# Design review: a minibinder against a DinB-like protein

The surface covered by the binder was made of two helical stretches, one near each end of the target's chain, and a tryptophan in a loop. The target was a DinB-like domain-containing protein from Brevibacillus panacihumi, possibly a single domain of it.

Target sequence: MSKKSQIFVEQIALFHKEKGWYPPVLEVVQGLTAEQAKWKGEGQHSIWELLAHLTFWNERWLHRYRQESVENLESNEATFSVMTAEGEEEEAWRSLIERFDSVMNEWKRELNGCDDSKMDEPLPFDPSCTWWEALSCLTTHNTYHLGQMVTIRKQQGL

Starting binder, 71 residues: MFGFYDDLTEEEFKEAVKELRKEIEESPGFFYKEEAYDILEAAEKTKDEFMRNMFLTQVQLILFIYERKNR

The predicted pose of the binder on its target:
Amino acid sequence: MSKKSQIFVEQIALFHKEKGWYPPVLEVVQGLTAEQAKWKGEGQHSIWELLAHLTFWNERWLHRYRQESVENLESNEATFSVMTAEGEEEEAWRSLIERFDSVMNEWKRELNGCDDSKMDEPLPFDPSCTWWEALSCLTTHNTYHLGQMVTIRKQQGL
Amino acid sequence: MFGFYDDLTEEEFKEAVKELRKEIEESPGFFYKEEAYDILEAAEKTKDEFMRNMFLTQVQLILFIYERKNR
């Protein structure tokens, strides 16, 4: 495993569930009900919307990394959407957490198993950008939204 | 102080690069020092303002997480 991919394995782990300088996603969501996850401060997204958005982007980039097709995206705002039938919200919330956990575990597996040269290879769909550069953006984006989730949890007194 | 780079003028961007390069150089030789330089160089070469600000932020994140571990 290259040092470049090792950086991203470690940053994904710190984002996902390992202790470090900041609480990981799984700690921030631990014990939250669907109602607490849907809570919104003024002008903010909820923890649920942020987790949906993060799961969407990490899963989309995982599919791209595996050279699998991705669906057309209507808008970035749509990736925050949470639509559930009444009476099913707790199941939907837990299902999203499980999906997130699965996606992040698959990312760690892919990066641990990748060729040493992979990080320096161009994206097939954008040869001006390397995988190293794309993953730098993805992991930075992960940390940005995690900071928002931590703040929202604190705003609720949790 | 860790923070996300946003809405930098060209002069502010150049100053941020200079400051981060100095911070990398003055660090006590943490494991990912060369990789931090590589991302900083990518920021300097990238024309897309959003992407280059994200690269600067990643350099800062690497320093925050890893430089302190090696002190």

The target's N-terminal stretch presented Lys3, Lys4, Gln6, Ile7, Glu10, Gln11 and Leu14, with Trp21 in the loop beyond. Its C-terminal stretch ran from Trp132 to Tyr144. Every structure and binding effect described here was predicted by computation, and none was measured in a laboratory.

Each candidate carried one or two swaps in the binder and was compared with the parent sequence, meaning the best design at that point.

## The binder loop beside the target's N-terminal helix

The first candidate carried Tyr32Phe. The binder's Tyr32 lay against target Lys3, Gln6, Ile7 and Glu10 and hydrogen-bonded to Gln6 and Glu10. Predicted binding went down, and no reliable bound structure emerged. Phenylalanine keeps the ring but lacks the hydroxyl, so that polar group probably helped seat the loop.

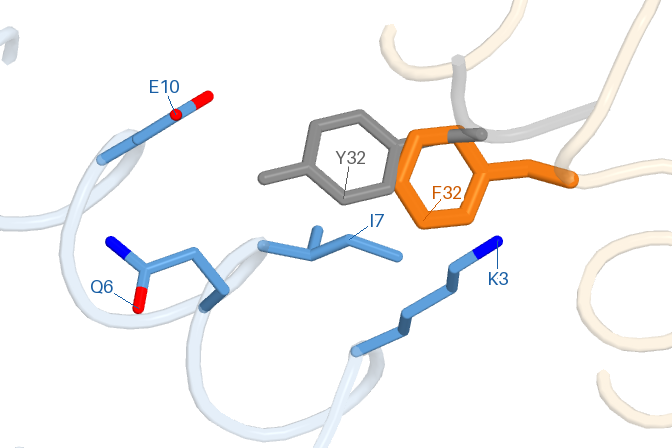
Tyr32Phe beside target Lys3, Gln6, Ile7 and Glu10, with the old side chain gray, the new one orange and target residues blue. Only one of the repeated predictions is pictured each time, with dashes for its possible hydrogen bonds; the discussion ignores those that don't recur across predictions.

The next candidate combined Tyr32Phe with Ile65Trp. Ile65, in the binder's third helix, touched target Leu14 and made a backbone hydrogen bond with Trp21. The pair was predicted to be unfavorable for binding, and its placement was uncertain. Since Tyr32Phe had already done harm alone, little could be learned about the tryptophan.

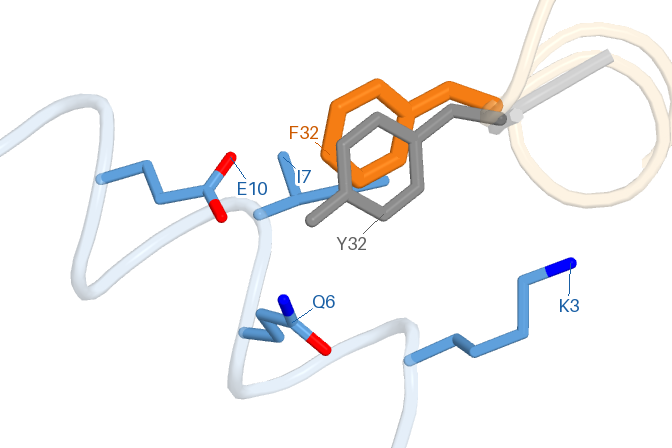
Tyr32Phe, overlaid on the parent's pose, with target Lys3, Gln6, Ile7 and Glu10.

## Along the target's C-terminal helix

Gln58Asp altered a third-helix residue that hydrogen-bonded to target Gln11, Thr139 and Thr140, linking both stretches. When it was introduced, the modelled complex was weaker and had no dependable geometry. Aspartate is charged and its side chain cannot donate a hydrogen bond, which likely suited this neutral, polar site poorly.

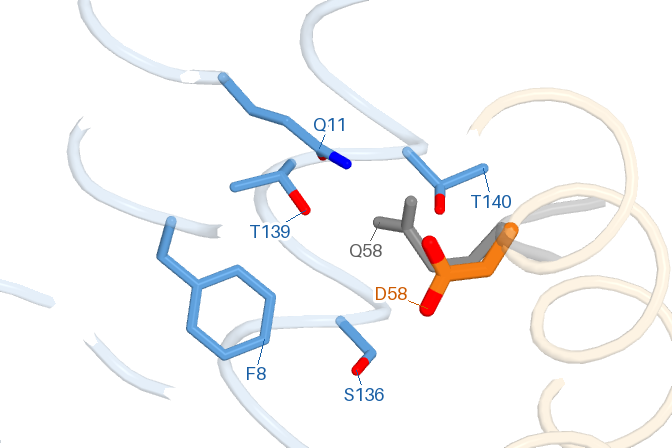
Gln58Asp, overlaid on the parent's pose, with target Phe8, Gln11, Ser136, Thr139 and Thr140.

Ala42Tyr enlarged a residue in the binder's second helix that rested against target Glu133. Compared with the parent sequence, it produced looser predicted binding. The binder could not be placed with confidence, but a plausible reading was that the ring needed more room than the methyl group had occupied.

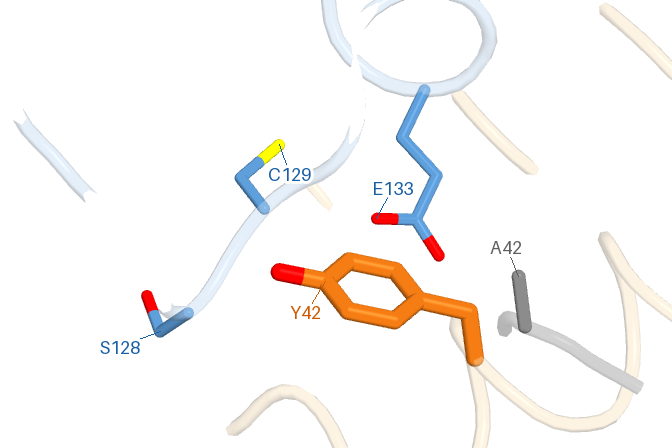
Ala42Tyr with target Ser128, Cys129 and Glu133.

Phe4Ser and Ile62His came together. The binder's Phe4, in a loop, covered target Thr143 and Tyr144, while its Ile62 only grazed target Ile7 and Gln11. Computed binding went down, with no trustworthy arrangement to inspect. Both swaps exchanged a hydrophobic side chain for a polar one, and either could have been responsible.

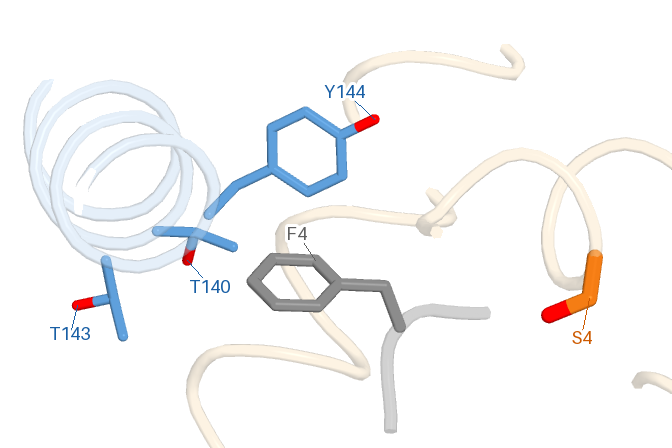
Phe4Ser, overlaid on the parent's pose, with target Thr140, Thr143 and Tyr144.

Leu61Met changed a third-helix residue that touched target Thr143. It was favorable for predicted binding, and the candidate became the parent sequence. Met61 reached target Thr140 as well as Thr143, and the binder's Glu35 and Asp38 gained packing against target Lys4. The longer, unbranched side chain probably followed the threonine surface more closely.

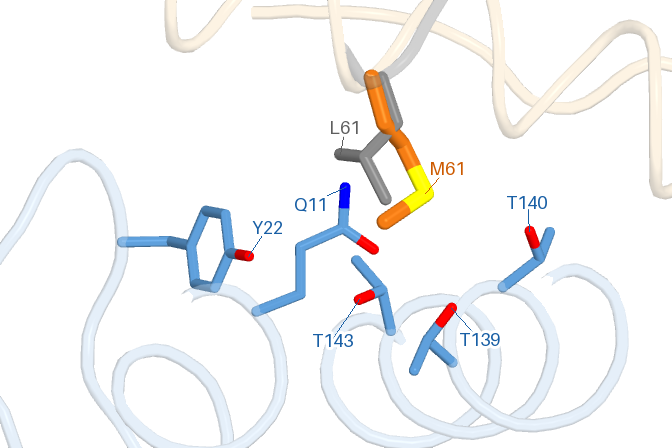
Leu61Met with target Gln11, Tyr22, Thr139, Thr140 and Thr143.

The following candidate added Phe50Trp and Gln58Asn. The binder's Phe50 had no lasting contact with the target, whereas Gln58 hydrogen-bonded to target Gln11, Thr139, Thr140 and the backbone of Ser136. With both swaps in place, the modelled complex was much tighter, and both were carried forward.

Trp50 reached target Cys137. Asn58 kept the glutamine's partners and added packing and further hydrogen bonding with target Ser136. The larger ring may have filled open space and the shorter amide may have fitted more snugly, but neither swap was tested alone.

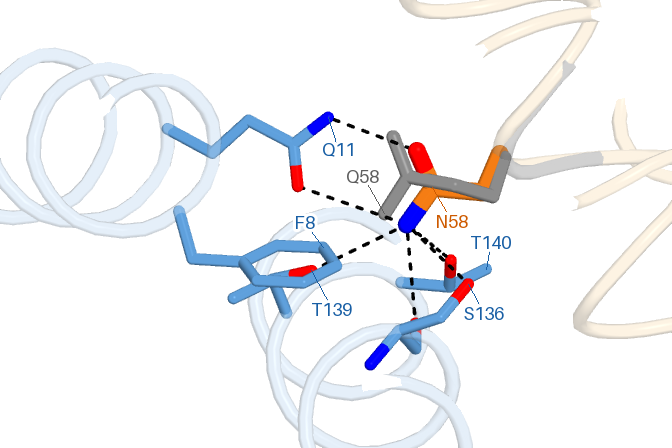
Gln58Asn with target Phe8, Gln11, Ser136, Thr139 and Thr140.

Phe55Trp and Met61Phe enlarged two third-helix residues. Phe55 sat on target Glu133, Ser136 and Cys137, and Met61 on target Thr140 and Thr143. Relative to the parent sequence, the pair gave far looser predicted binding and no credible bound structure. Crowding was a reasonable explanation, though it could not be assigned to either position.

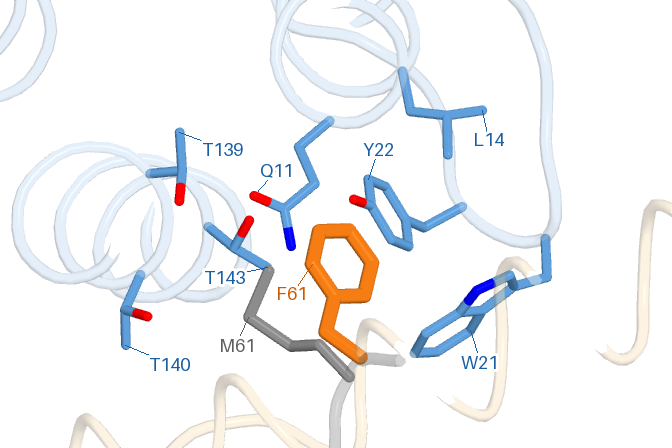
Met61Phe with target Gln11, Leu14, Trp21, Tyr22, Thr139, Thr140 and Thr143.

## The two tryptophans and the polar site between the helices

Ala42Asn was paired with Ile65Val. By then the binder's Ala42 touched target Trp132, and its Ile65 lay against target Leu14 and Trp21. Predicted binding fell sharply, and the binder's position was unresolved. Asparagine may have been too large or polar beside Trp132, or valine too short to cover its hydrophobic patch.

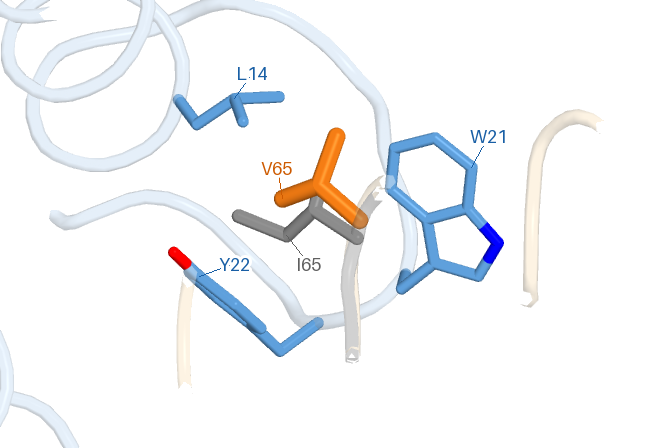
Ile65Val, overlaid on the parent's pose, with target Leu14, Trp21 and Tyr22.

Phe55Tyr and Asn58Asp changed the binder's ring over target Glu133, Ser136 and Cys137 and its amide among target Gln11, Ser136, Thr139 and Thr140. The combination was strongly unfavorable for computed binding and yielded no reliable structure. The earlier result with aspartate cast suspicion on position 58, leaving the effect of the tyrosine unknown.

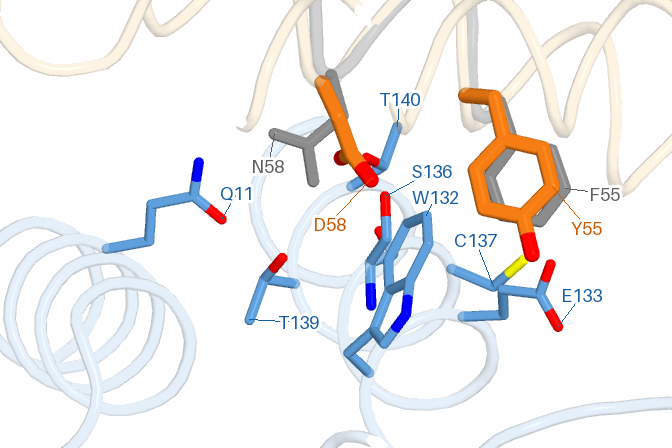
Asn58Asp and Phe55Tyr, overlaid on the parent's pose, with target Gln11, Trp132, Glu133, Ser136, Cys137, Thr139 and Thr140.

## The target's lysines and the residues around them

Phe31Glu replaced a binder loop residue that leaned on target Lys3 and formed a backbone hydrogen bond with it. Once this swap was introduced, the predicted complex was tighter, and the candidate became the parent sequence.

Glu31 kept the backbone bond but lost the packing. Elsewhere, binder Phe2 met target Trp21 and binder Glu35 regained packing on target Lys4 and Ile7, while binder Tyr32 lost its contact with target Glu10 and its packing on Gln6. A negative charge near the lysines may have helped, but no salt bridge from Glu31 appeared, so the contacts explained the gain only partly.

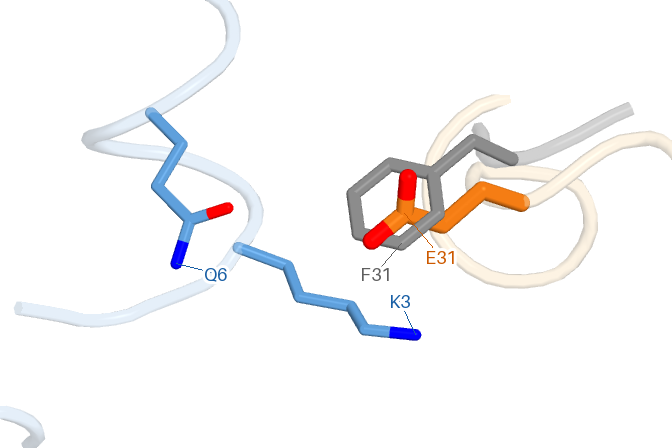
Phe31Glu with target Lys3 and Gln6.

Asp38Ser and Tyr66Lys were tried together. The binder's Asp38 formed a salt bridge with target Lys4 and packed against Lys4 and Trp132, and its Tyr66 rested on target Glu10. Against the parent sequence, they produced much looser modelled binding.

Ser38 hydrogen-bonded to target Trp132 but gave up Lys4. Lys66 found no stable partner, despite carrying the opposite charge to target Glu10. Other contacts shifted too, including the loss of binder Trp50 from target Cys137. Removing the salt bridge, the ring or both probably caused the drop.

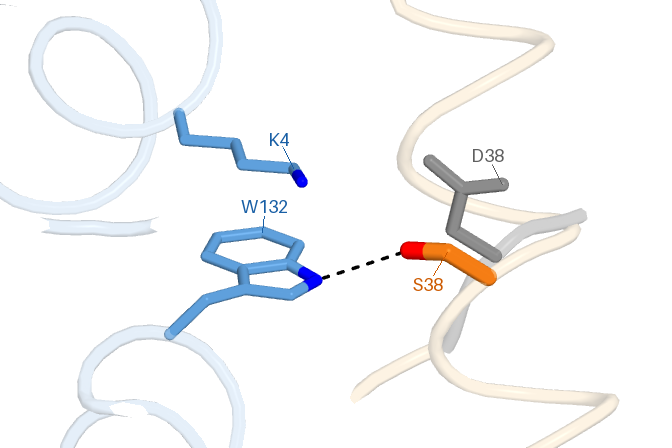
Asp38Ser with target Lys4 and Trp132.

## The interface from center to edge

Asn58Asp was then tested alone, at the binder amide that bonded to target Gln11, Thr139, Thr140 and the Ser136 backbone. Predicted binding went down steeply, with no well-defined complex. Because aspartate and asparagine are nearly the same size, the likely cause was the added charge or the missing donor. This swap was enough for a large loss without Phe55Tyr.

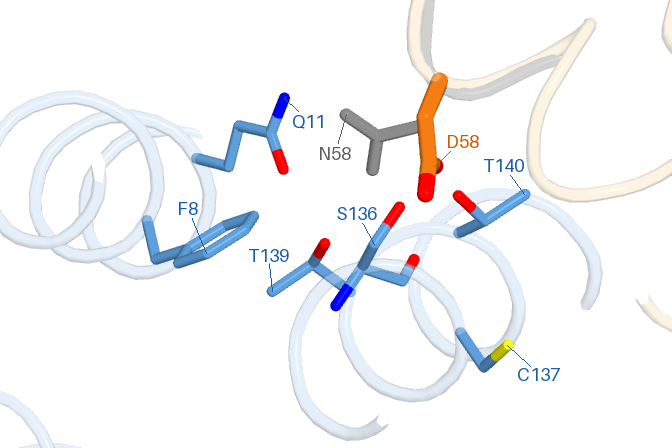
Asn58Asp, overlaid on the parent's pose, with target Phe8, Gln11, Ser136, Cys137, Thr139 and Thr140.

Phe2Ile came with Glu35Lys. The binder's Phe2 touched target Trp21, and its Glu35 lay along target Lys3, Lys4 and Ile7. The pair was predicted to be highly unfavorable for binding, and its docking was uncertain. Repulsion between the new lysine and the target's lysines was plausible, although losing the ring at position 2 could also have contributed.

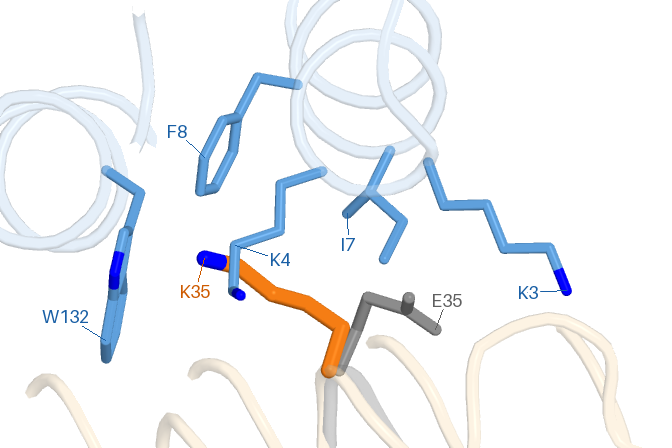
Glu35Lys, overlaid on the parent's pose, with target Lys3, Lys4, Ile7, Phe8 and Trp132.

Tyr32Met and Tyr66Lys replaced two binder tyrosines. Tyr32 covered target Lys3 and Ile7 and hydrogen-bonded to Gln6, while Tyr66 touched target Glu10. With these swaps, the computed complex was far weaker and could not be reliably positioned. Methionine, like phenylalanine, lacks the hydroxyl, but Tyr66Lys had also appeared in an earlier poor candidate, so the cause remained ambiguous.

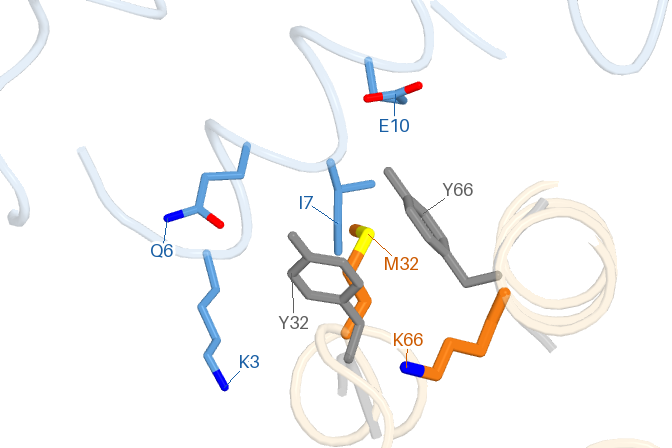
Tyr32Met and Tyr66Lys, overlaid on the parent's pose, with target Lys3, Gln6, Ile7 and Glu10.

Ile39Tyr changed a second-helix residue that packed against target Trp132. Compared with the parent sequence, it produced much looser predicted binding. Tyr39 actually reached further, touching target Lys4, Trp132 and Ser136, and binder Tyr32 recovered its hydrogen bond to target Glu10. However, binder Phe55 and Asn58 lost packing on target Ser136, and binder Ile65 left target Trp21. The bulky ring may have pushed the third helix out of its seat.

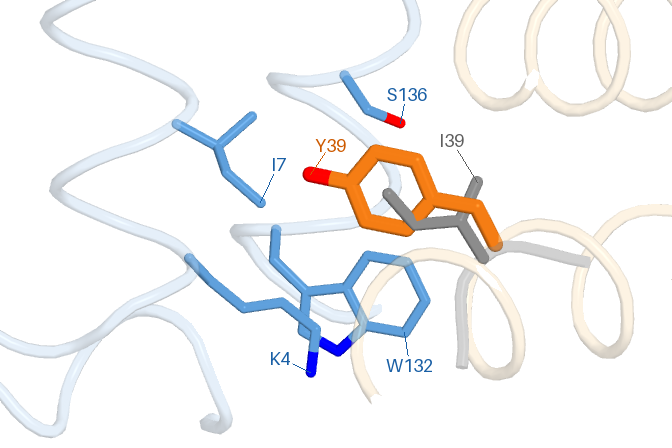
Ile39Tyr with target Lys4, Ile7, Trp132 and Ser136.

Phe4Leu replaced the binder ring over target Thr143 and Tyr144. Predicted binding stayed about the same, and the parent sequence was retained. Leu4 kept Tyr144 but lost Thr143, while binder Asn58 gained a hydrogen bond to target Ser136. An aromatic ring therefore seemed dispensable here, at least with a hydrophobic replacement.

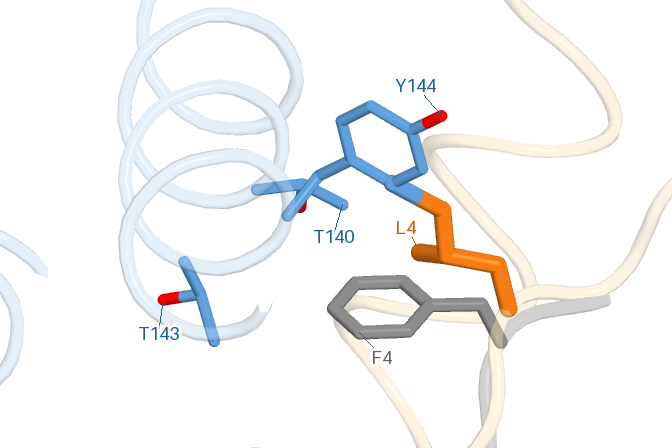
Phe4Leu with target Thr140, Thr143 and Tyr144.

## What the target asked of a binder

The best design carried Phe31Glu, Phe50Trp, Gln58Asn and Leu61Met. It was predicted to bind far better than the starting binder, with a confidently modelled interface.

Final binder: MFGFYDDLTEEEFKEAVKELRKEIEESPGFEYKEEAYDILEAAEKTKDEWMRNMFLTNVQMILFIYERKNR

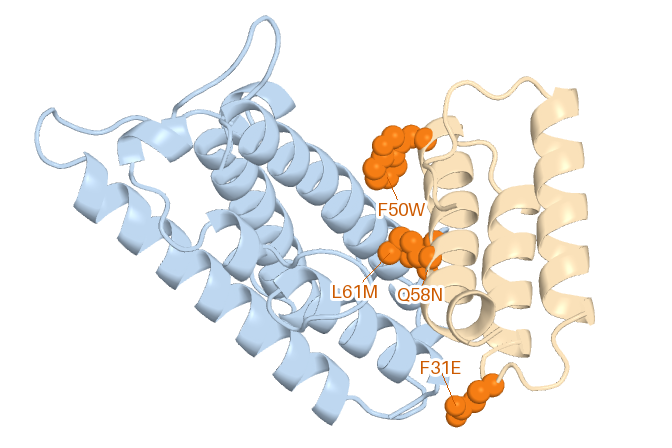
The final complex, with the target pale blue, the binder pale orange and side chains that differ from the start as orange spheres.

The predictions favored a neutral amide at binder position 58, bonding to target Gln11, Ser136, Thr139 and Thr140. Asparagine did best, with the credit shared by Trp50 over target Cys137. Around this center they favored flexible Met61 over the target's threonines and retained Met54, Phe55 and Ile65 as hydrophobic cover, although those last three were never varied singly. Binder position 4 accepted either phenylalanine or leucine against target Tyr144.

Near target Lys3 and Lys4, the preferred binder was acidic, with Glu31, Glu35 and Asp38, of which only Glu31 was tested in isolation. Tyr32 was favored with its hydroxyl intact, and compact Ile39 and Ala42 suited target Trp132.

The clearest things to avoid, by prediction, were aspartate at binder position 58, phenylalanine at 32 and tyrosine at 39 or 42. Lysine at 35 or 66 and larger rings at 55 or 61 were also suspect, though seen only in paired swaps.